Researcher: The target is a bacterial YgiT-type zinc finger. Its site spans strands, cysteine-bearing loops and a helix face, and the binder is a nanobody, numbered sequentially along its chain.

Target: MKCLICQQGETKQGKVTVPLEREGVILIFKNVPAEVCENCGEYYLSEQTTDLLLEQAENAIAHGTQLEVRQFAA

Starting binder: QVQLQESGGGLVQAGGSLRLSCTTSGFTDLIQSLSWFRQAPGEEREFVGRIAAITLTTRYADSVKGRFTISRDNAKNTFYLQMNSLKTEDTAVYYCAAAHIGELPPYWGQGTQVTVSS

Predicted structure:
Amino acid sequence: MKCLICQQGETKQGKVTVPLEREGVILIFKNVPAEVCENCGEYYLSEQTTDLLLEQAENAIAHGTQLEVRQFAA
Amino acid sequence: QVQLQESGGGLVQAGGSLRLSCTTSGFTDLIQSLSWFRQAPGEEREFVGRIAAITLTTRYADSVKGRFTISRDNAKNTFYLQMNSLKTEDTAVYYCAAAHIGELPPYWGQGTQVTVSS
């Protein structure tokens, strides 16, 4: 699809590393399926992928995680 | 509720420098990236550059590469656009836009005018 940020690149299906920070906890999810813009590098997660990723993040925070790198499990 | 406010615009002579700020308020979690854009009168909005919120990896449009730098100050929830070696063609309203994980379209600021005189 045409990139919604730069409006000049096309997105392609790929995998990205998604870092996020919440409540002082840093989580890094490797190999997350996404559409990635060839021009600016912005990435776009599906609603299903987003829901899974945020659920895993909440569970990690609830278990007292401070810093974690994990593979995304689809 | 995300709010973005640009500041630091103004009049500067060609060859000069200017630093723009984009202050995020309302929340700071889950920001995926921040991008800078510009729009001159009668032109389409042009991508300037992007910074990943946590890794701070940057990407720039060719027209500004080597002259502009994007950075972040976590302590102030602020992103910066440092503009060096300014040219008259850099004259535009500059916008910041914040992309959050899983949300589209991004949140936009109101813009700040940059005018580069010869």

Modeller: The structures and binding outcomes here are all predicted, not measured.

Researcher: Would S33->D in CDR1 hurt how this binder sticks to the target?

Modeller: Yes, it's predicted to hurt badly. Serine hydrogen-bonds to target E42, whereas the mutant has no reliable pose. Aspartate probably repels that glutamate. The starting design remains our template, the best so far.

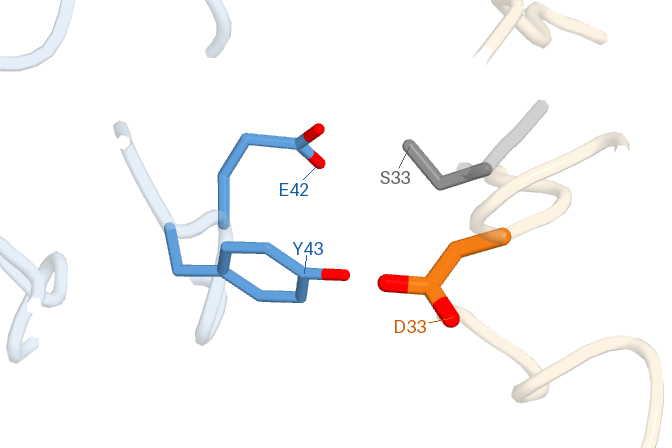
S33->D beside target E42 and Y43, with the old side chain gray, the new one orange and target residues blue. In every panel, a dashed line is a polar contact in that particular model; the text follows the consensus of the predictions, so the two can differ.

Researcher: Could L30->I in CDR1 boost affinity?

Modeller: No, it likely reduces binding sharply. Leucine rests against target L54, and with isoleucine the binder cannot be placed confidently. Both are hydrophobic, so branching next to the backbone may be the problem.

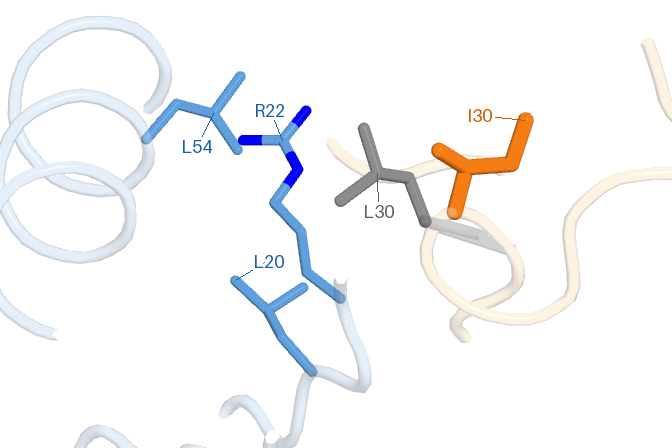
L30->I with target L20, R22 and L54.

Researcher: Do S35->L, R59->N and P106->Y, one per CDR, make it bind better?

Modeller: No, predicted binding is worse. Leucine meets target I5 more fully, but tyrosine only grazes it where proline packed. Asparagine loses arginine's hydrogen bond to the target's N39 backbone and its contact with C40, perhaps for lack of reach.

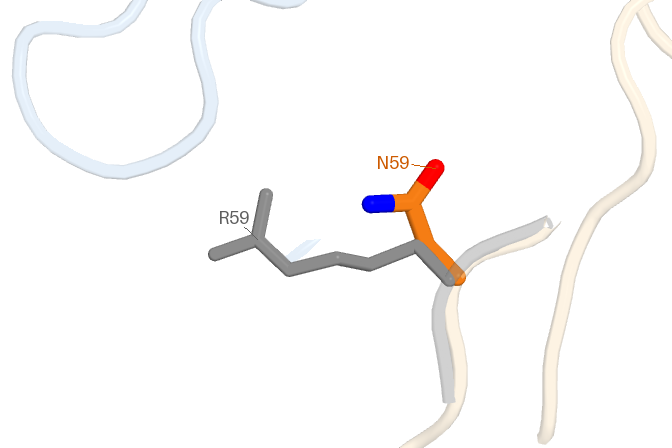
R59->N, with the old binder laid onto the new pose and no target residue close enough to draw.

Researcher: Would S33->T with I101->L in CDR3 hurt?

Modeller: Yes, it's predicted to hurt greatly. The template bonds to target E42 through S33 and touches target L20 through I101, while the mutant's placement is uncertain. Both substitutions are conservative, suggesting that exact shape matters at one position or both.

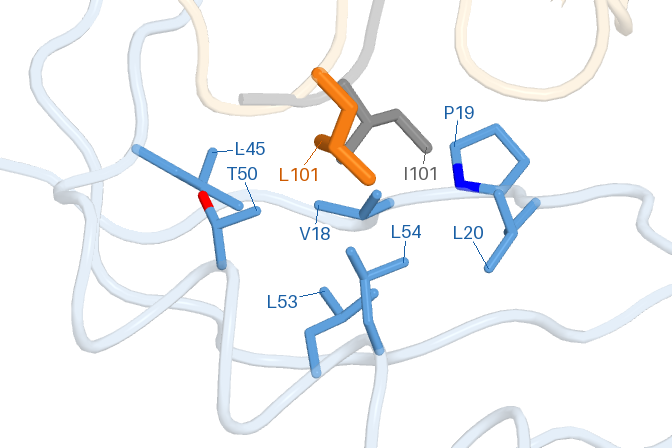
I101->L among target V18, L20, L45, T50 and L54.

Researcher: Could Q32->N, S33->V and I101->Y strengthen binding?

Modeller: No, expected binding drops steeply, and no dependable pose emerges. In CDR1, Q32 hydrogen-bonds to target E42 and the Y43 backbone. Asparagine may fall short, valine lacks serine's hydroxyl, and tyrosine may crowd target L20.

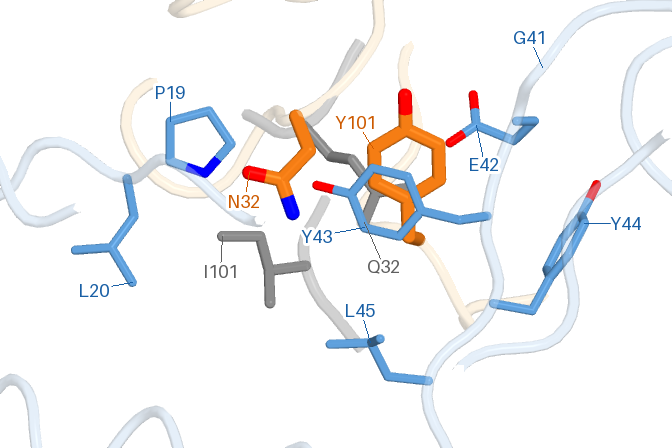
I101->Y and Q32->N laid onto the template's pose, near target L20, E42 and Y43.

Researcher: Does S35->W in CDR1 make it bind better?

Modeller: No, it's predicted to bind far worse. Serine just brushes target I5, and the mutant finds no convincing placement. Tryptophan's double ring is probably too large for that space.

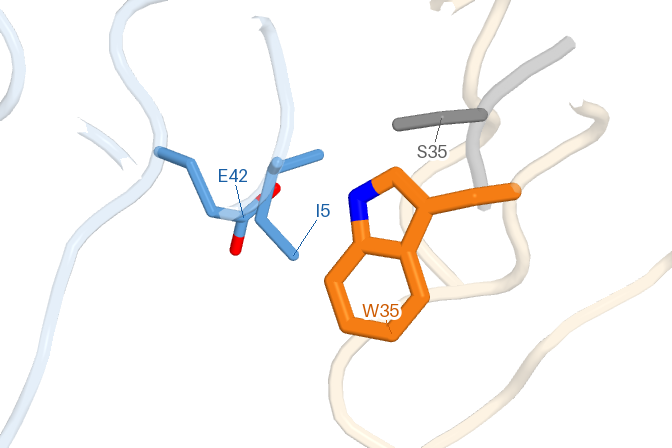
S35->W with target I5 and E42.

Researcher: Would A99->K in CDR3 hurt?

Modeller: No, it's predicted to help, actually. Alanine hardly reaches target E42. Lysine lies against target I5, E42 and Y44 and hydrogen-bonds to the Y43 backbone, while framework F47 shifts from target C40 to I5. A long, positive side chain plausibly suits this acidic spot. This mutant becomes the template.

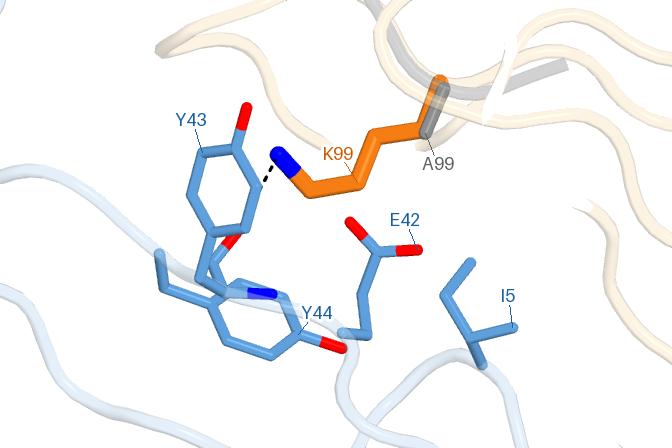
A99->K with target I5, E42, Y43 and Y44.

Researcher: Could S33->P, R50->F and L104->F boost affinity?

Modeller: No, they likely reduce it greatly, leaving the pose unresolved. Proline cannot supply serine's hydrogen bond to target E42, nor phenylalanine the salt bridge from CDR2's R50. Those losses may be responsible, though CDR3's packing against target L4 and Y44 through L104 could suffer too.

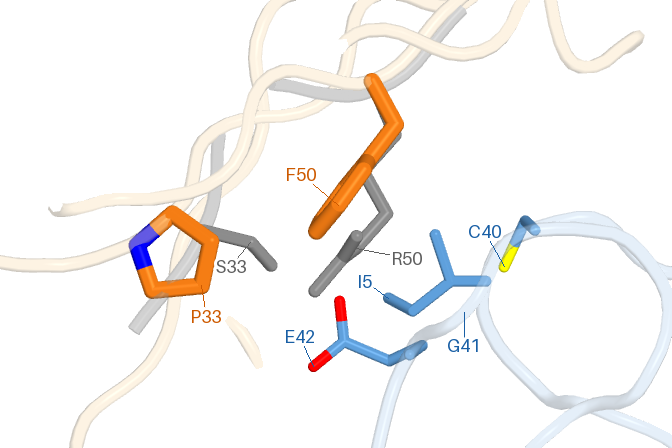
R50->F and S33->P laid onto the template's pose, near target I5, C40, G41 and E42.

Researcher: Do D29->E and I31->L in CDR1 improve binding?

Modeller: Yes, predicted binding goes up. Glutamate keeps the contact with target R22 and adds a hydrogen bond to the E23 backbone. Position 31 has no stable contact either way. Binder L30 gains target L20, R22 and a backbone-to-backbone hydrogen bond with E21, so the loop may sit better. Both substitutions carry forward.

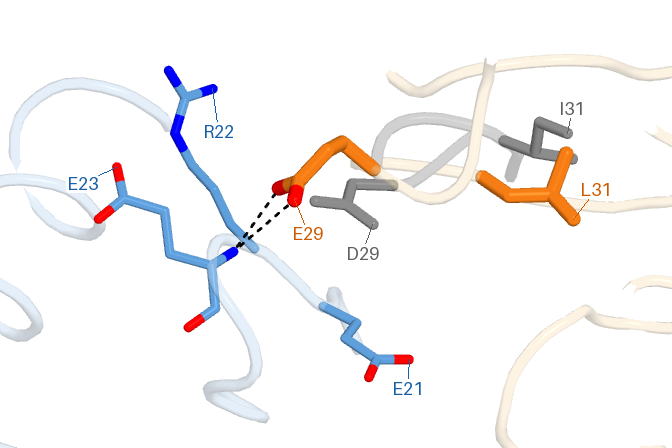
D29->E and I31->L with target E21, R22 and E23.

Researcher: Would I54->R in CDR2 hurt?

Modeller: Yes, it's predicted to hurt a lot. Isoleucine covers target P19, L20 and E21. Arginine keeps P19 and forms a salt bridge with E21, but loses L20, and binder L30 loses its new contacts. The charge pair apparently cannot repay that packing.

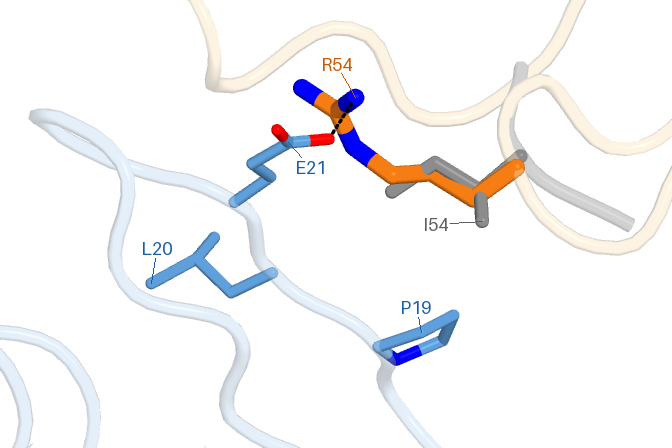
I54->R with target P19, L20 and E21.

Researcher: Could E29->K, L30->F and S35->F boost affinity?

Modeller: Yes, they likely boost it. Lysine gives up target R22 and E23, but F30 spans the target's strand at L20, E21 and R22 and its helix at L54, A57 and I61. F35 packs against target I5 and E42, and binder K99 gains a salt bridge to E42, although binder I54 retains only target P19. The rings may fill the space better, but their effects aren't isolated. This is the new template.

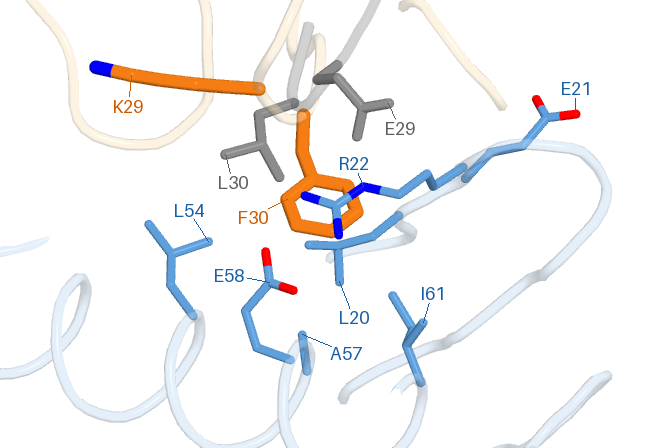
L30->F and E29->K with target L20, R22, L54, A57 and I61.

Researcher: Do F30->L, F35->S and L104->R make it bind better?

Modeller: No, modelled binding is worse. L30 holds only target L20, S35 scarcely meets target I5, and binder K99 loses its salt bridge. R104 trades target L4 for M1 and a salt bridge with target E35, seemingly too little compensation.

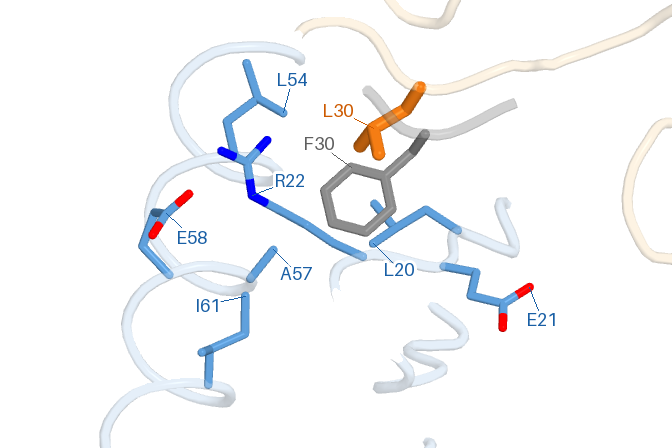
F30->L with target L20, L54, A57 and I61.

Researcher: Would F30->R, S33->R and I54->L hurt?

Modeller: Yes, they're predicted to hurt severely, and no trustworthy pose remains. R30 would bring charge into the largely hydrophobic patch that phenylalanine covers, and R33 may be too big for serine's place beside target E42. Leucine's effect on the contact with target P19 is unclear.

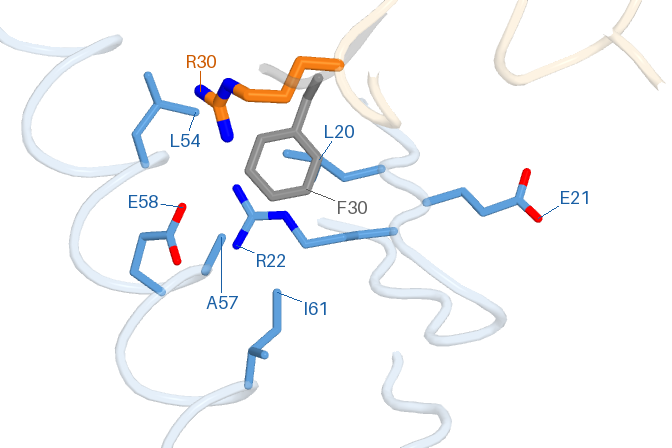
F30->R laid onto the template's pose, near target L20, R22, L54 and I61.

Researcher: Could L31->F, F35->S and L104->R raise affinity?

Modeller: No, they likely reduce it. Position 31 still makes no lasting contact, and R104 keeps target L4 and Y44 while adding M1. Serine surrenders the ring's packing against target I5 and E42, and binder K99 again loses its salt bridge. That suggests bulk at 35 matters, though R104 could share the blame.

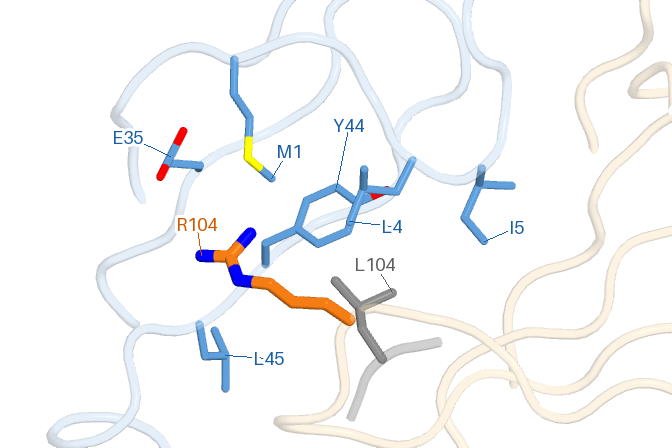
L104->R with target M1, L4, E35 and Y44.

Researcher: Do F30->W, S33->Y and R50->S improve binding?

Modeller: No, predicted binding is much worse, with no settled pose. S50 cannot form arginine's salt bridge to target E42, tyrosine probably overfills serine's spot beside it, and tryptophan may not fit where F30 meets strand and helix.

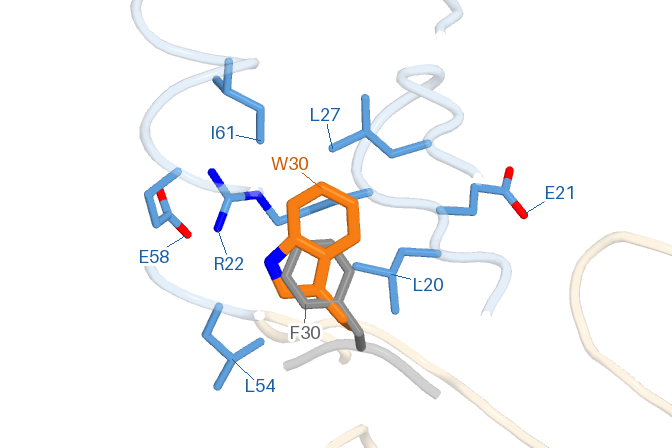
F30->W with target L20, R22, L27, L54 and I61.

Researcher: Would R59->Y with G102->Q in CDR3 hurt?

Modeller: Yes, it's predicted to hurt badly. Tyrosine still engages target N39 and C40, and glutamine packs against target T50, which glycine only skims. Binder R50 exchanges packing against target G41 and E42 for a hydrogen bond to the C40 backbone. These contacts don't explain so large a drop; perhaps the loop needs glycine's flexibility.

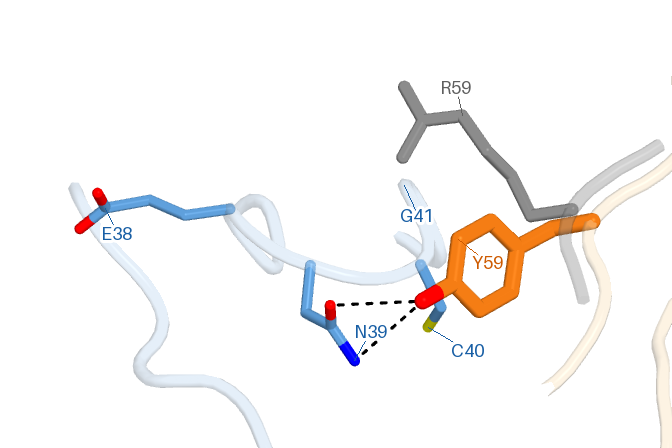
R59->Y with target E38, N39, C40 and G41.

Researcher: Could R59->Y with F35->L boost affinity?

Modeller: No, predicted binding stays about level, so the template stands. Tyrosine replaces arginine's bond to the target's N39 backbone with another hydrogen bond to that residue. Leucine keeps target I5 but not E42, and binder K99 loses its salt bridge. Both substitutions seem tolerated, which points to G102->Q in the previous mutant.

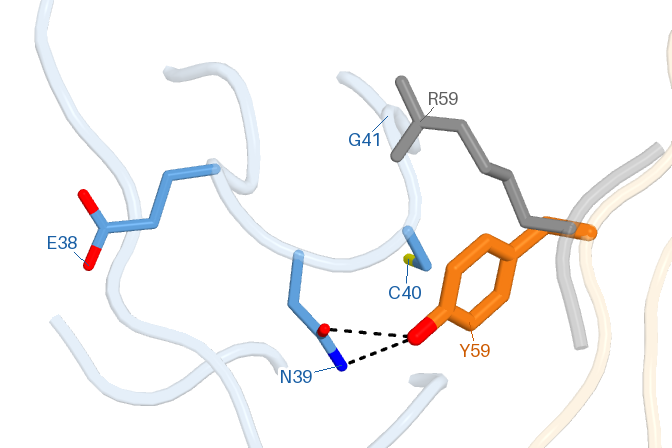
R59->Y beside the target's E38 to G41 stretch.

Researcher: Which design is best overall?

Modeller: The one carrying D29->K, L30->F, I31->L, S35->F and A99->K. It's predicted to bind far better than the start, with a confidently modelled interface.

Final binder: QVQLQESGGGLVQAGGSLRLSCTTSGFTKFLQSLFWFRQAPGEEREFVGRIAAITLTTRYADSVKGRFTISRDNAKNTFYLQMNSLKTEDTAVYYCAAKHIGELPPYWGQGTQVTVSS

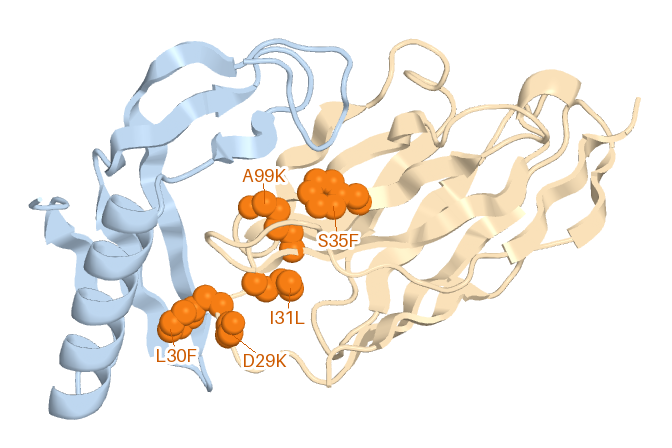
The final complex, with the target pale blue, the binder pale orange and side chains that differ from the start as orange spheres.

Researcher: What does this target want from a binder?

Modeller: The predictions favor surrounding target E42 with hydrogen-bond donors and positive charge: glutamine at 32, a small serine at 33, arginine at 50 and lysine at 99. Around that, they favor hydrophobic packing, with F30 across the target's strand and helix, phenylalanine or leucine at 35 joining F37, F47 and P106 around target I5, I54 on target P19, I101 on target L20, and L104 on target L4 and Y44. Position 59 seems to need enough reach to hydrogen-bond with target N39.

They disfavor aspartate at 33, isoleucine at 30, tryptophan at 35 and arginine at 54. Every mutant replacing S33, R50, I101 or G102 also fares far worse, although mostly alongside other substitutions, so the cautious choice is to keep them.